Redesigning a minibinder against a Bacillus BppU domain protein

The starting design is a 68-residue, three-helix minibinder, and its target is a BppU N-terminal domain-containing protein from Bacillus. All structures and binding effects described here are computed, not measured.

Target sequence: MPFKPHEINVDLIYKLASEPVQFSQKDQNSAKLLLNITNKTMEMDLSSATAVRISFKKPDGTRVFQENCQPINPLKGKYQVILKNQTLTAIGNVIGQVQIEEGDRIVETQKFVFGVAESISSDEAIESTNEYGVIQKIIEANENLEGVDVPALIESKETAEKALAKSAENTNQIGILSNNVSGVASQLADKTDKTYVDTKVSSLASGSPKGTYAT

Starting design: SEYLDKFFEESKEEVKGMTRKQLENALMVNLVNLGDYNKIMTEEEKKQKDRNGKELIKFIIKKLKELQ

Predicted structure:
């Protein structure tokens, strides 16, 4: 398999998402991004840039800044960066943005996103349901997205849900269950299906996550 | 601008062929960039990018619902 999951295309004006990129919290000193920087989809000659920097906003709301993306081919806007371990400490989506300095001018690219996971066995949509739950609410509440500051809404919701999860319980299971819209969660939530959930967890804990699927 | 419209139409064609994981990633990327303008854009380009971004988000959401 080629290294496509580690390659990010970033444009100054417009960004269509490429292949999903995901790292583990355990990818210490080995998580690398290959950055293809463009302007209106055209390769940029950045050989005159005084700095190409990158910043990250982590799922816990904290930020990491790196002063120097290393040039691969600056004439074509090709750079790389090895992620600081600090960037991978929180599970969830990391938002990144490149800053290009040329003399006194600073120009920022569109933002990009990659995921951080604790375990490969947790690649189900449930682990990303926090972001997905916010997105579904936006769909249901306002399909036009008029007057909605979605980045601010996502940040506020993530912060509130992370704090609630920490205060309510100390396990990953609640984050997994909180937005399970696949039909299992609604009637299981309270009382009647505690026995069923406990039985399923026991079955999975003793074996592979490839257990029997309902769908 | 003609450039933004071409990019928008190409983006819609790419979305049609995306897997669920790719659509989820595309949705997040477009949501975090909604309303985020580069300083070199004209006011008309900003408005067009905003309209195109919202329409692309709706299109991605529609595709995600079809895959459920």

The binder's helix 2 runs through the middle of the interface, with V29 and V32 against target V113 and N33 hydrogen-bonded to the backbone of target K111. Helix 1 and the loop after helix 2 flank the target loop around I13 and Y14, while helix 3 reaches target I139 and L145. Each trial makes substitutions in the incumbent, the best design so far.

Trial 1. F8T/I40H changes F8 in helix 1, which has no steady target contact, and loop residue I40, which packs on target I13. Built from the starting design, the variant is predicted to be the weaker binder. T8 stays out of contact, H40 lies against target V107, and the binder shifts, losing a hydrogen bond from its N38 to the target E108 backbone. A polar ring may be a poor partner for I13.

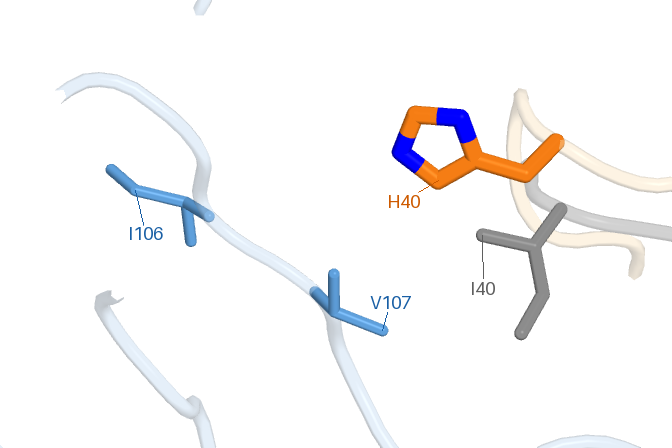
I40H beside target I106 and V107, with the old side chain in gray, the new one in orange and target residues in blue. In every panel, a dashed line is a polar contact in that particular model; a bond that most other predictions lack is treated as absent in the text.

Trial 2. L34I/M41Y alters two loop residues: L34 rests on target L145, and M41 on target I13. Predicted affinity decreases relative to the incumbent. Y41 keeps I13 and hydrogen-bonds to the backbone of target L12 and I13, but I34 leaves L145, and the salt bridge from binder E45 to target K40 disappears. The new bonds apparently do not repay those losses.

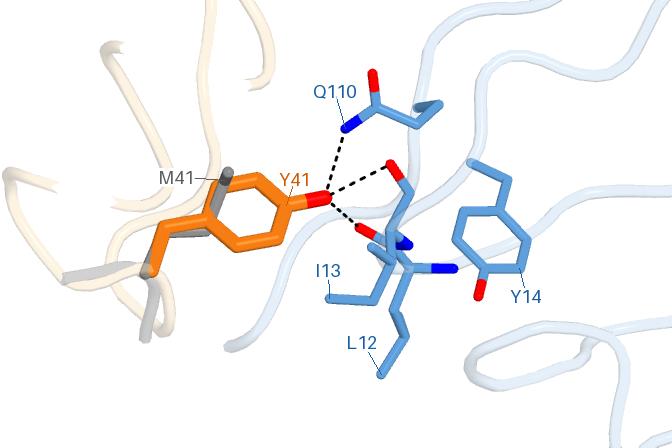
M41Y with target L12, I13, Y14 and Q110.

Trial 3. L31F/N33L sits in helix 2, where L31 packs on target I135 and V150 and N33 bonds to the target K111 backbone. The predicted effect on affinity is strongly detrimental. No reliable binding arrangement emerges, so there are no new contacts to read. Leucine's side chain cannot make asparagine's hydrogen bond, and phenylalanine may fit poorly, but the two effects cannot be separated.

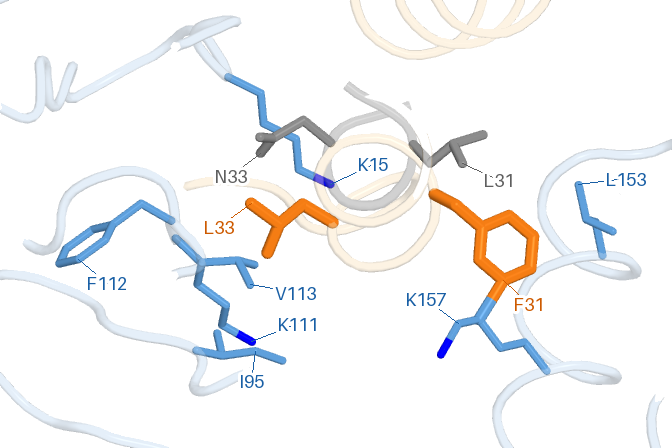
N33L and L31F with target residues including K111, V113 and L153.

Trial 4. F8T/E14W changes two helix 1 residues, neither in steady contact with the target. Modeling suggests that the binder loses affinity. W14 settles on target A17, S18 and E19, but the binder moves, parting its F7 from target Y14 and its Q22 from target E19. The bulky ring may gain surface at the expense of existing contacts, although F8T, also present in trial 1, could be responsible.

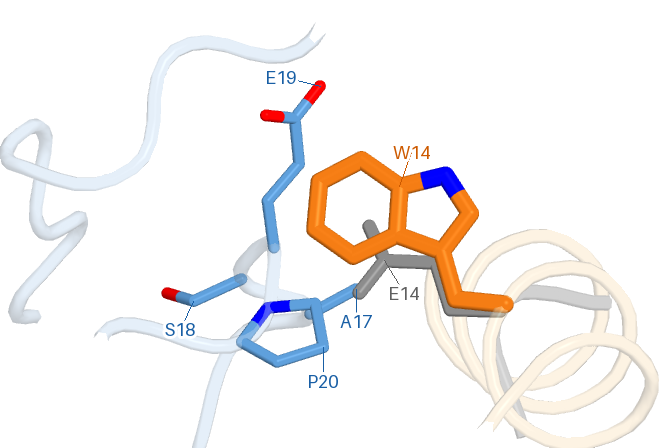
E14W beside target A17, S18, E19 and P20.

Trial 5. E14P/I40L replaces the same noncontacting glutamate and the isoleucine that packs on target I13. Binding comes out far weaker than for the incumbent in the prediction, and the binder cannot be placed with confidence. Proline lacks the backbone NH that a helix needs, so damage to helix 1 is a plausible cause, though I40L may contribute.

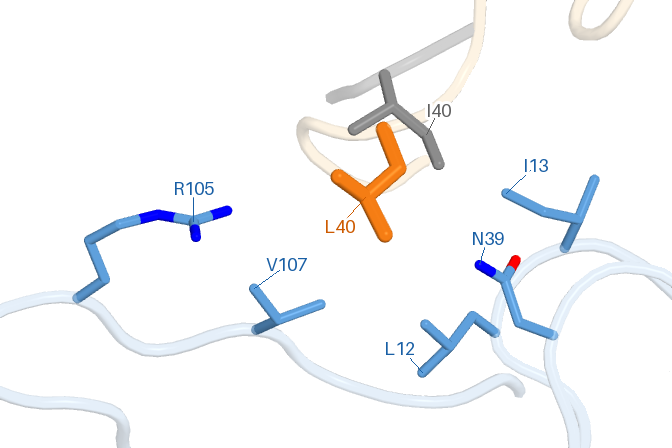
I40L with target residues including L12, I13 and V107.

Trial 6. L4E/L31G replaces two leucines, L4 of helix 1 on target Y14 and L31 of helix 2 on target I135 and V150. This variant is predicted to be much the weaker binder, with no dependable position on the target. Both hydrophobic side chains are gone, and glycine tends to loosen helices. Either change could explain the result.

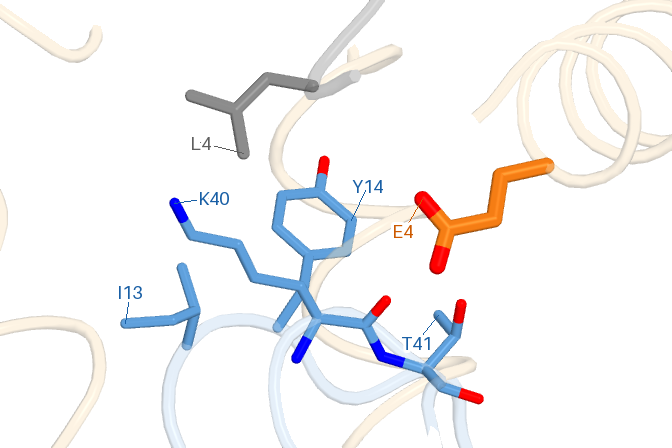
L4E with target I13, Y14, K40 and T41.

Trial 7. N38S/K65I changes loop residue N38, which hydrogen-bonds to the backbone of target L12 and E108, and K65 in helix 3, which grazes target I139. Predicted affinity increases, and the variant becomes the incumbent. S38 only brushes target L12, I13 and V107, while I65 packs on target L145 and the binder shifts. The new hydrophobic contact may help, or the smaller serine may let the binder settle differently; neither is tested alone.

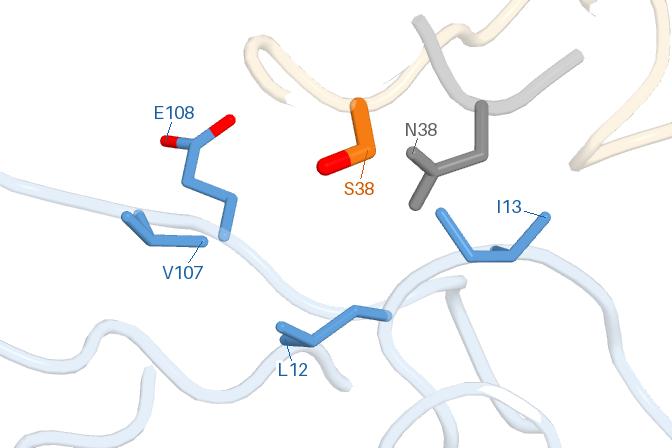
N38S near target L12, I13, V107 and E108.

Trial 8. N25R/S38R replaces N25 in helix 2, which bonds to the target S18 backbone and packs on target P20, along with the lightly engaged S38. The expected effect on affinity is detrimental. R25 hydrogen-bonds to target Q22 and N93, and R38 restores a bond to the target E108 backbone. The long arginines find partners, but perhaps none as useful as the short link to S18.

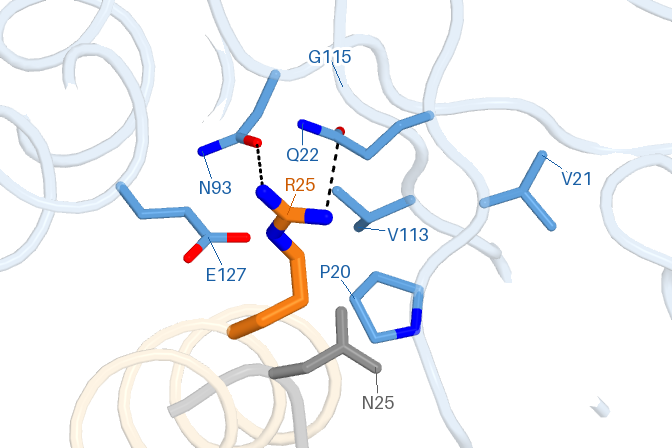
N25R with target residues including P20, Q22, N93 and V113.

Trial 9. F7Y/E24R changes F7 in helix 1, packed on target Y14 and L16, and E24 in helix 2, at the edge of target V134. Modeling suggests a loss of affinity. Y7 hydrogen-bonds to target T41 but leaves L16, while R24 forms a salt bridge with target E131. The charge pairing looks sensible, so the accompanying shift or the lost packing may outweigh it.

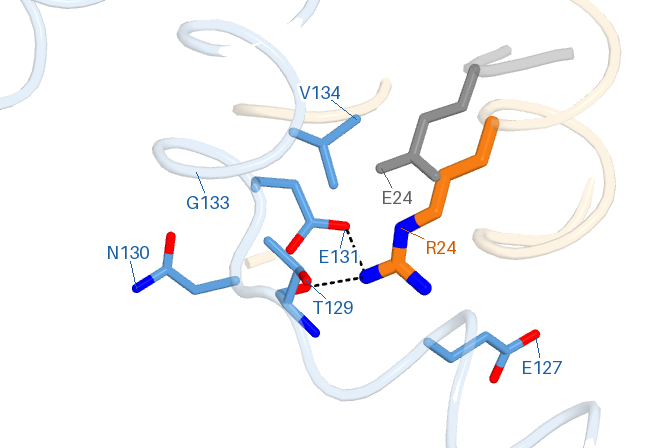
E24R with target residues including E127, E131 and V134.

Trial 10. E24Y/N33D again replaces the glutamate skimming target V134, together with the asparagine on target Q110 and K111. Predicted binding comes out much weaker than for the incumbent. Y24 packs on target E131 and V134, while D33 abandons K111 for a salt bridge with target K15. Binder M41 and K49 also lose their holds on target I13 and Q110. Aspartate, like leucine in trial 3, cannot donate a side-chain hydrogen bond, which suggests that the amide matters.

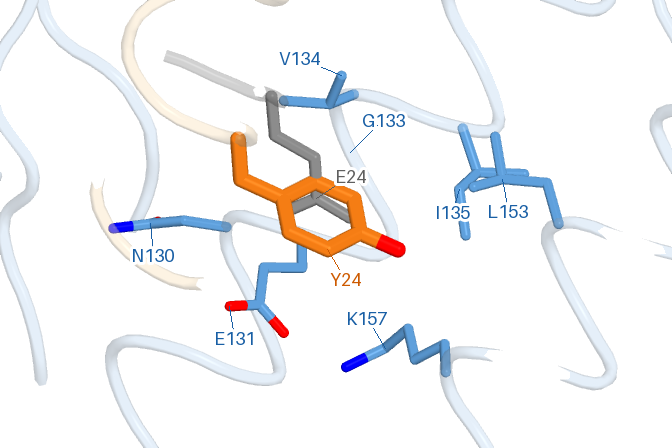
E24Y with target residues including E131, V134 and I135.

Trial 11. E24R/L27I changes two helix 2 residues at target V134, which E24 grazes and L27 packs against. The variant is predicted to be by far the weaker binder. R24 forms salt bridges with target E127 and E131, but I27 merely brushes target I138 as the binder shifts. The drop exceeds that of trial 9, which shares E24R, hinting that isoleucine's branch near the backbone fits poorly here.

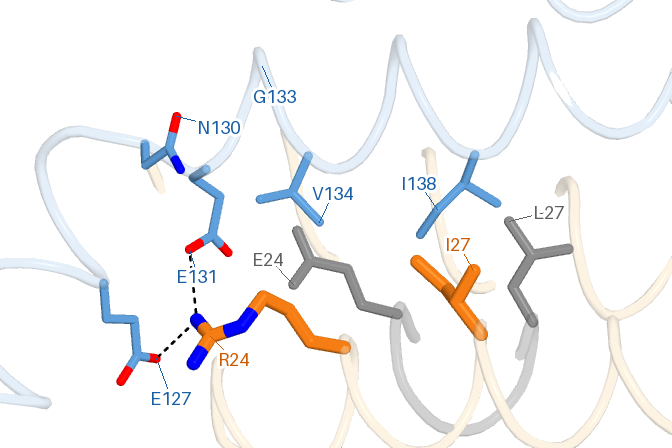
E24R and L27I with target residues including E127, E131, V134 and I138.

Trial 12. M28A/V29T lies in the middle of helix 2, where M28 packs on target N93 and V134, and V29 on target K15 and V113. Predicted affinity increases, making this the new incumbent. A28 meets target K137, while T29 nestles against target K15, L16 and A17 and hydrogen-bonds to target S18, including its backbone. Binder N30 also gains a bond to the target L16 backbone. Threonine offers valine's shape with a hydroxyl suited to this loop, and alanine may give the helix room to move, so the credit belongs to the pair.

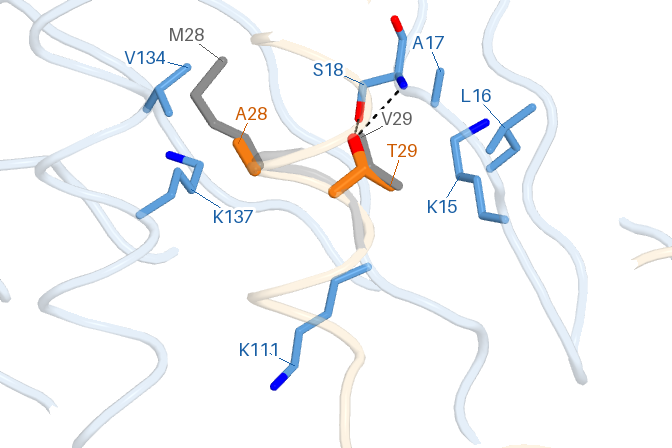
V29T and M28A with target residues including K15, L16, A17, S18 and K137.

Trial 13. F7Y/Y37S changes F7, now packed on target Y14, and loop residue Y37, which has no steady target contact. The predicted effect on affinity is detrimental. Y7 keeps Y14 and adds target L16, and S37 remains unengaged. The binder shifts, separating its S11 from L16 and its N25 side chain from its packing on target S18. With gains beside losses, the contacts give no clear explanation.

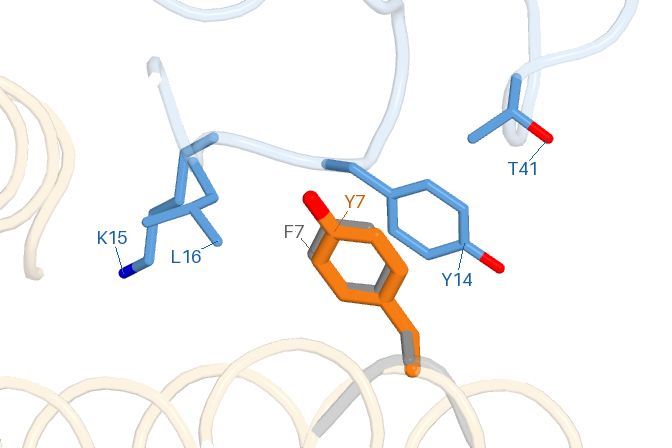
F7Y with target Y14, K15, L16 and T41.

Trial 14. F8Y/V32A replaces the noncontacting F8 and V32 of helix 2, which packs on target I95 and K137. Modeling suggests that the binder roughly retains its affinity, and the incumbent stays. Y8 makes no steady contact. A32 still reaches I95, and its backbone hydrogen-bonds to target K111, which may compensate for the smaller side chain.

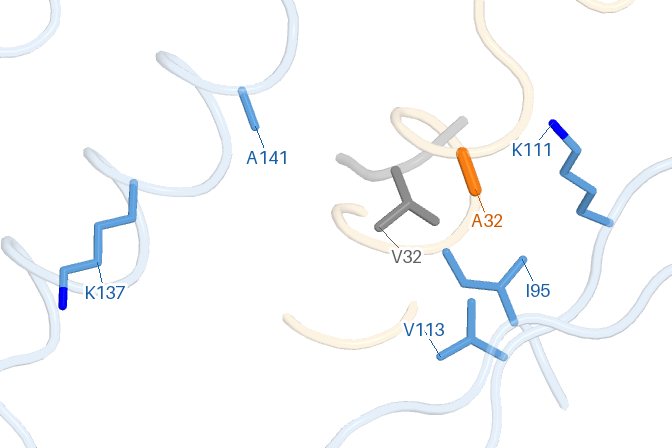
V32A with target residues including I95, K111 and K137.

Trial 15. F8Y/N30H pairs the same change at the unengaged F8 with replacement of N30, the helix 2 residue bonded to the target L16 backbone. Computed binding comes out far weaker than for the incumbent. Y8 grazes target Y14 and H30 packs on it, but the backbone bond is lost, and binder S11, E14 and M18 all leave L16. Since F8Y was tolerated alongside V32A, histidine is the likelier cause.

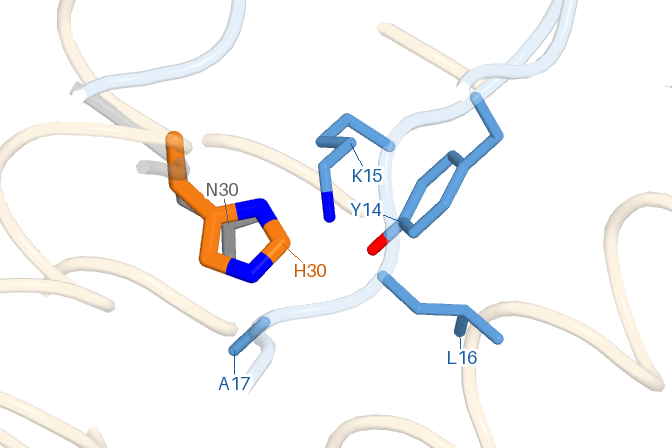
N30H with target Y14, K15, L16 and A17.

Trial 16. F7Y/M18S changes F7, on target Y14, and M18, which covers target L16 from the loop after helix 1. The variant is predicted to be much the weaker binder. Y7 hydrogen-bonds to target D11 and T41, but the new serine has no steady contact. Binder S11 and E14 leave L16, and binder N25 loses its bond to the target S18 backbone. The drop is larger than in the other F7Y trials, suggesting that methionine's cover over L16 matters.

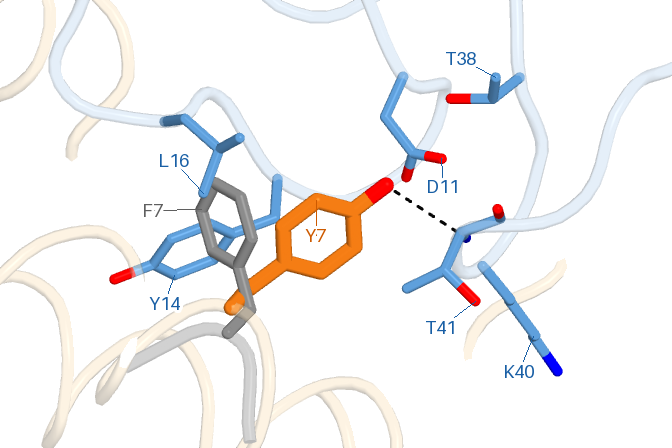
F7Y with target residues including D11, Y14, K40 and T41.

The best design overall comes from trial 12 and carries M28A/V29T/N38S/K65I. It is predicted to bind far better than the start, with a confidently modeled interface.

Final design: SEYLDKFFEESKEEVKGMTRKQLENALATNLVNLGDYSKIMTEEEKKQKDRNGKELIKFIIKKLIELQ

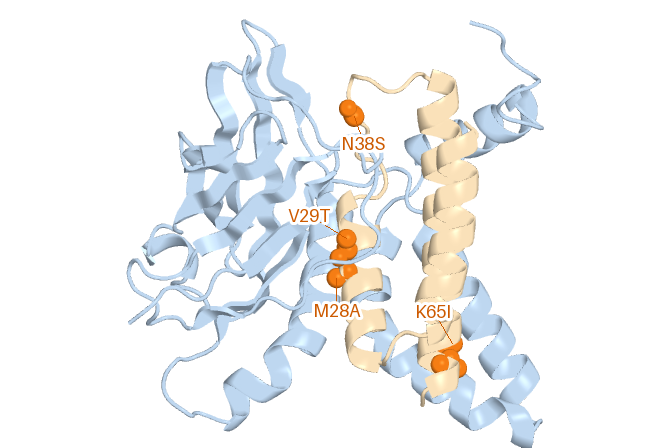
The final complex, with the target in pale blue, the binder in pale orange and the side chains that differ from the start as orange spheres.

The predictions favor a binder whose helix 2 offers compact polar side chains to the target's loops. Binder N25 and T29 bond to target S18, N30 to the target L16 backbone, and N33 to the target K111 backbone. Beside them, alanine suits binder position 28 in combination with T29, and position 32 appears to accept valine or alanine.

Hydrophobic packing surrounds these bonds: binder L27 and L31 on the target helix bearing V134 and I138, F7 on target Y14, M18 on target L16, L34 on target L145, and I40 and M41 on target I13. Binder S38 and I65 arrived together in an improvement, but neither is a notable contact in the final complex.

The predictions argue against uncovering target L16, replacing the asparagines that bond to the target backbone, and putting proline or glycine in the binder's helices. They also give no support to trading established contacts for new polar ones. Every variant with tyrosine at binder position 7 or arginine at 24 is predicted to bind more weakly, even though the original E24 sits near the like charge of target E131. All substitutions were tried in pairs, so these preferences for single positions remain inferences.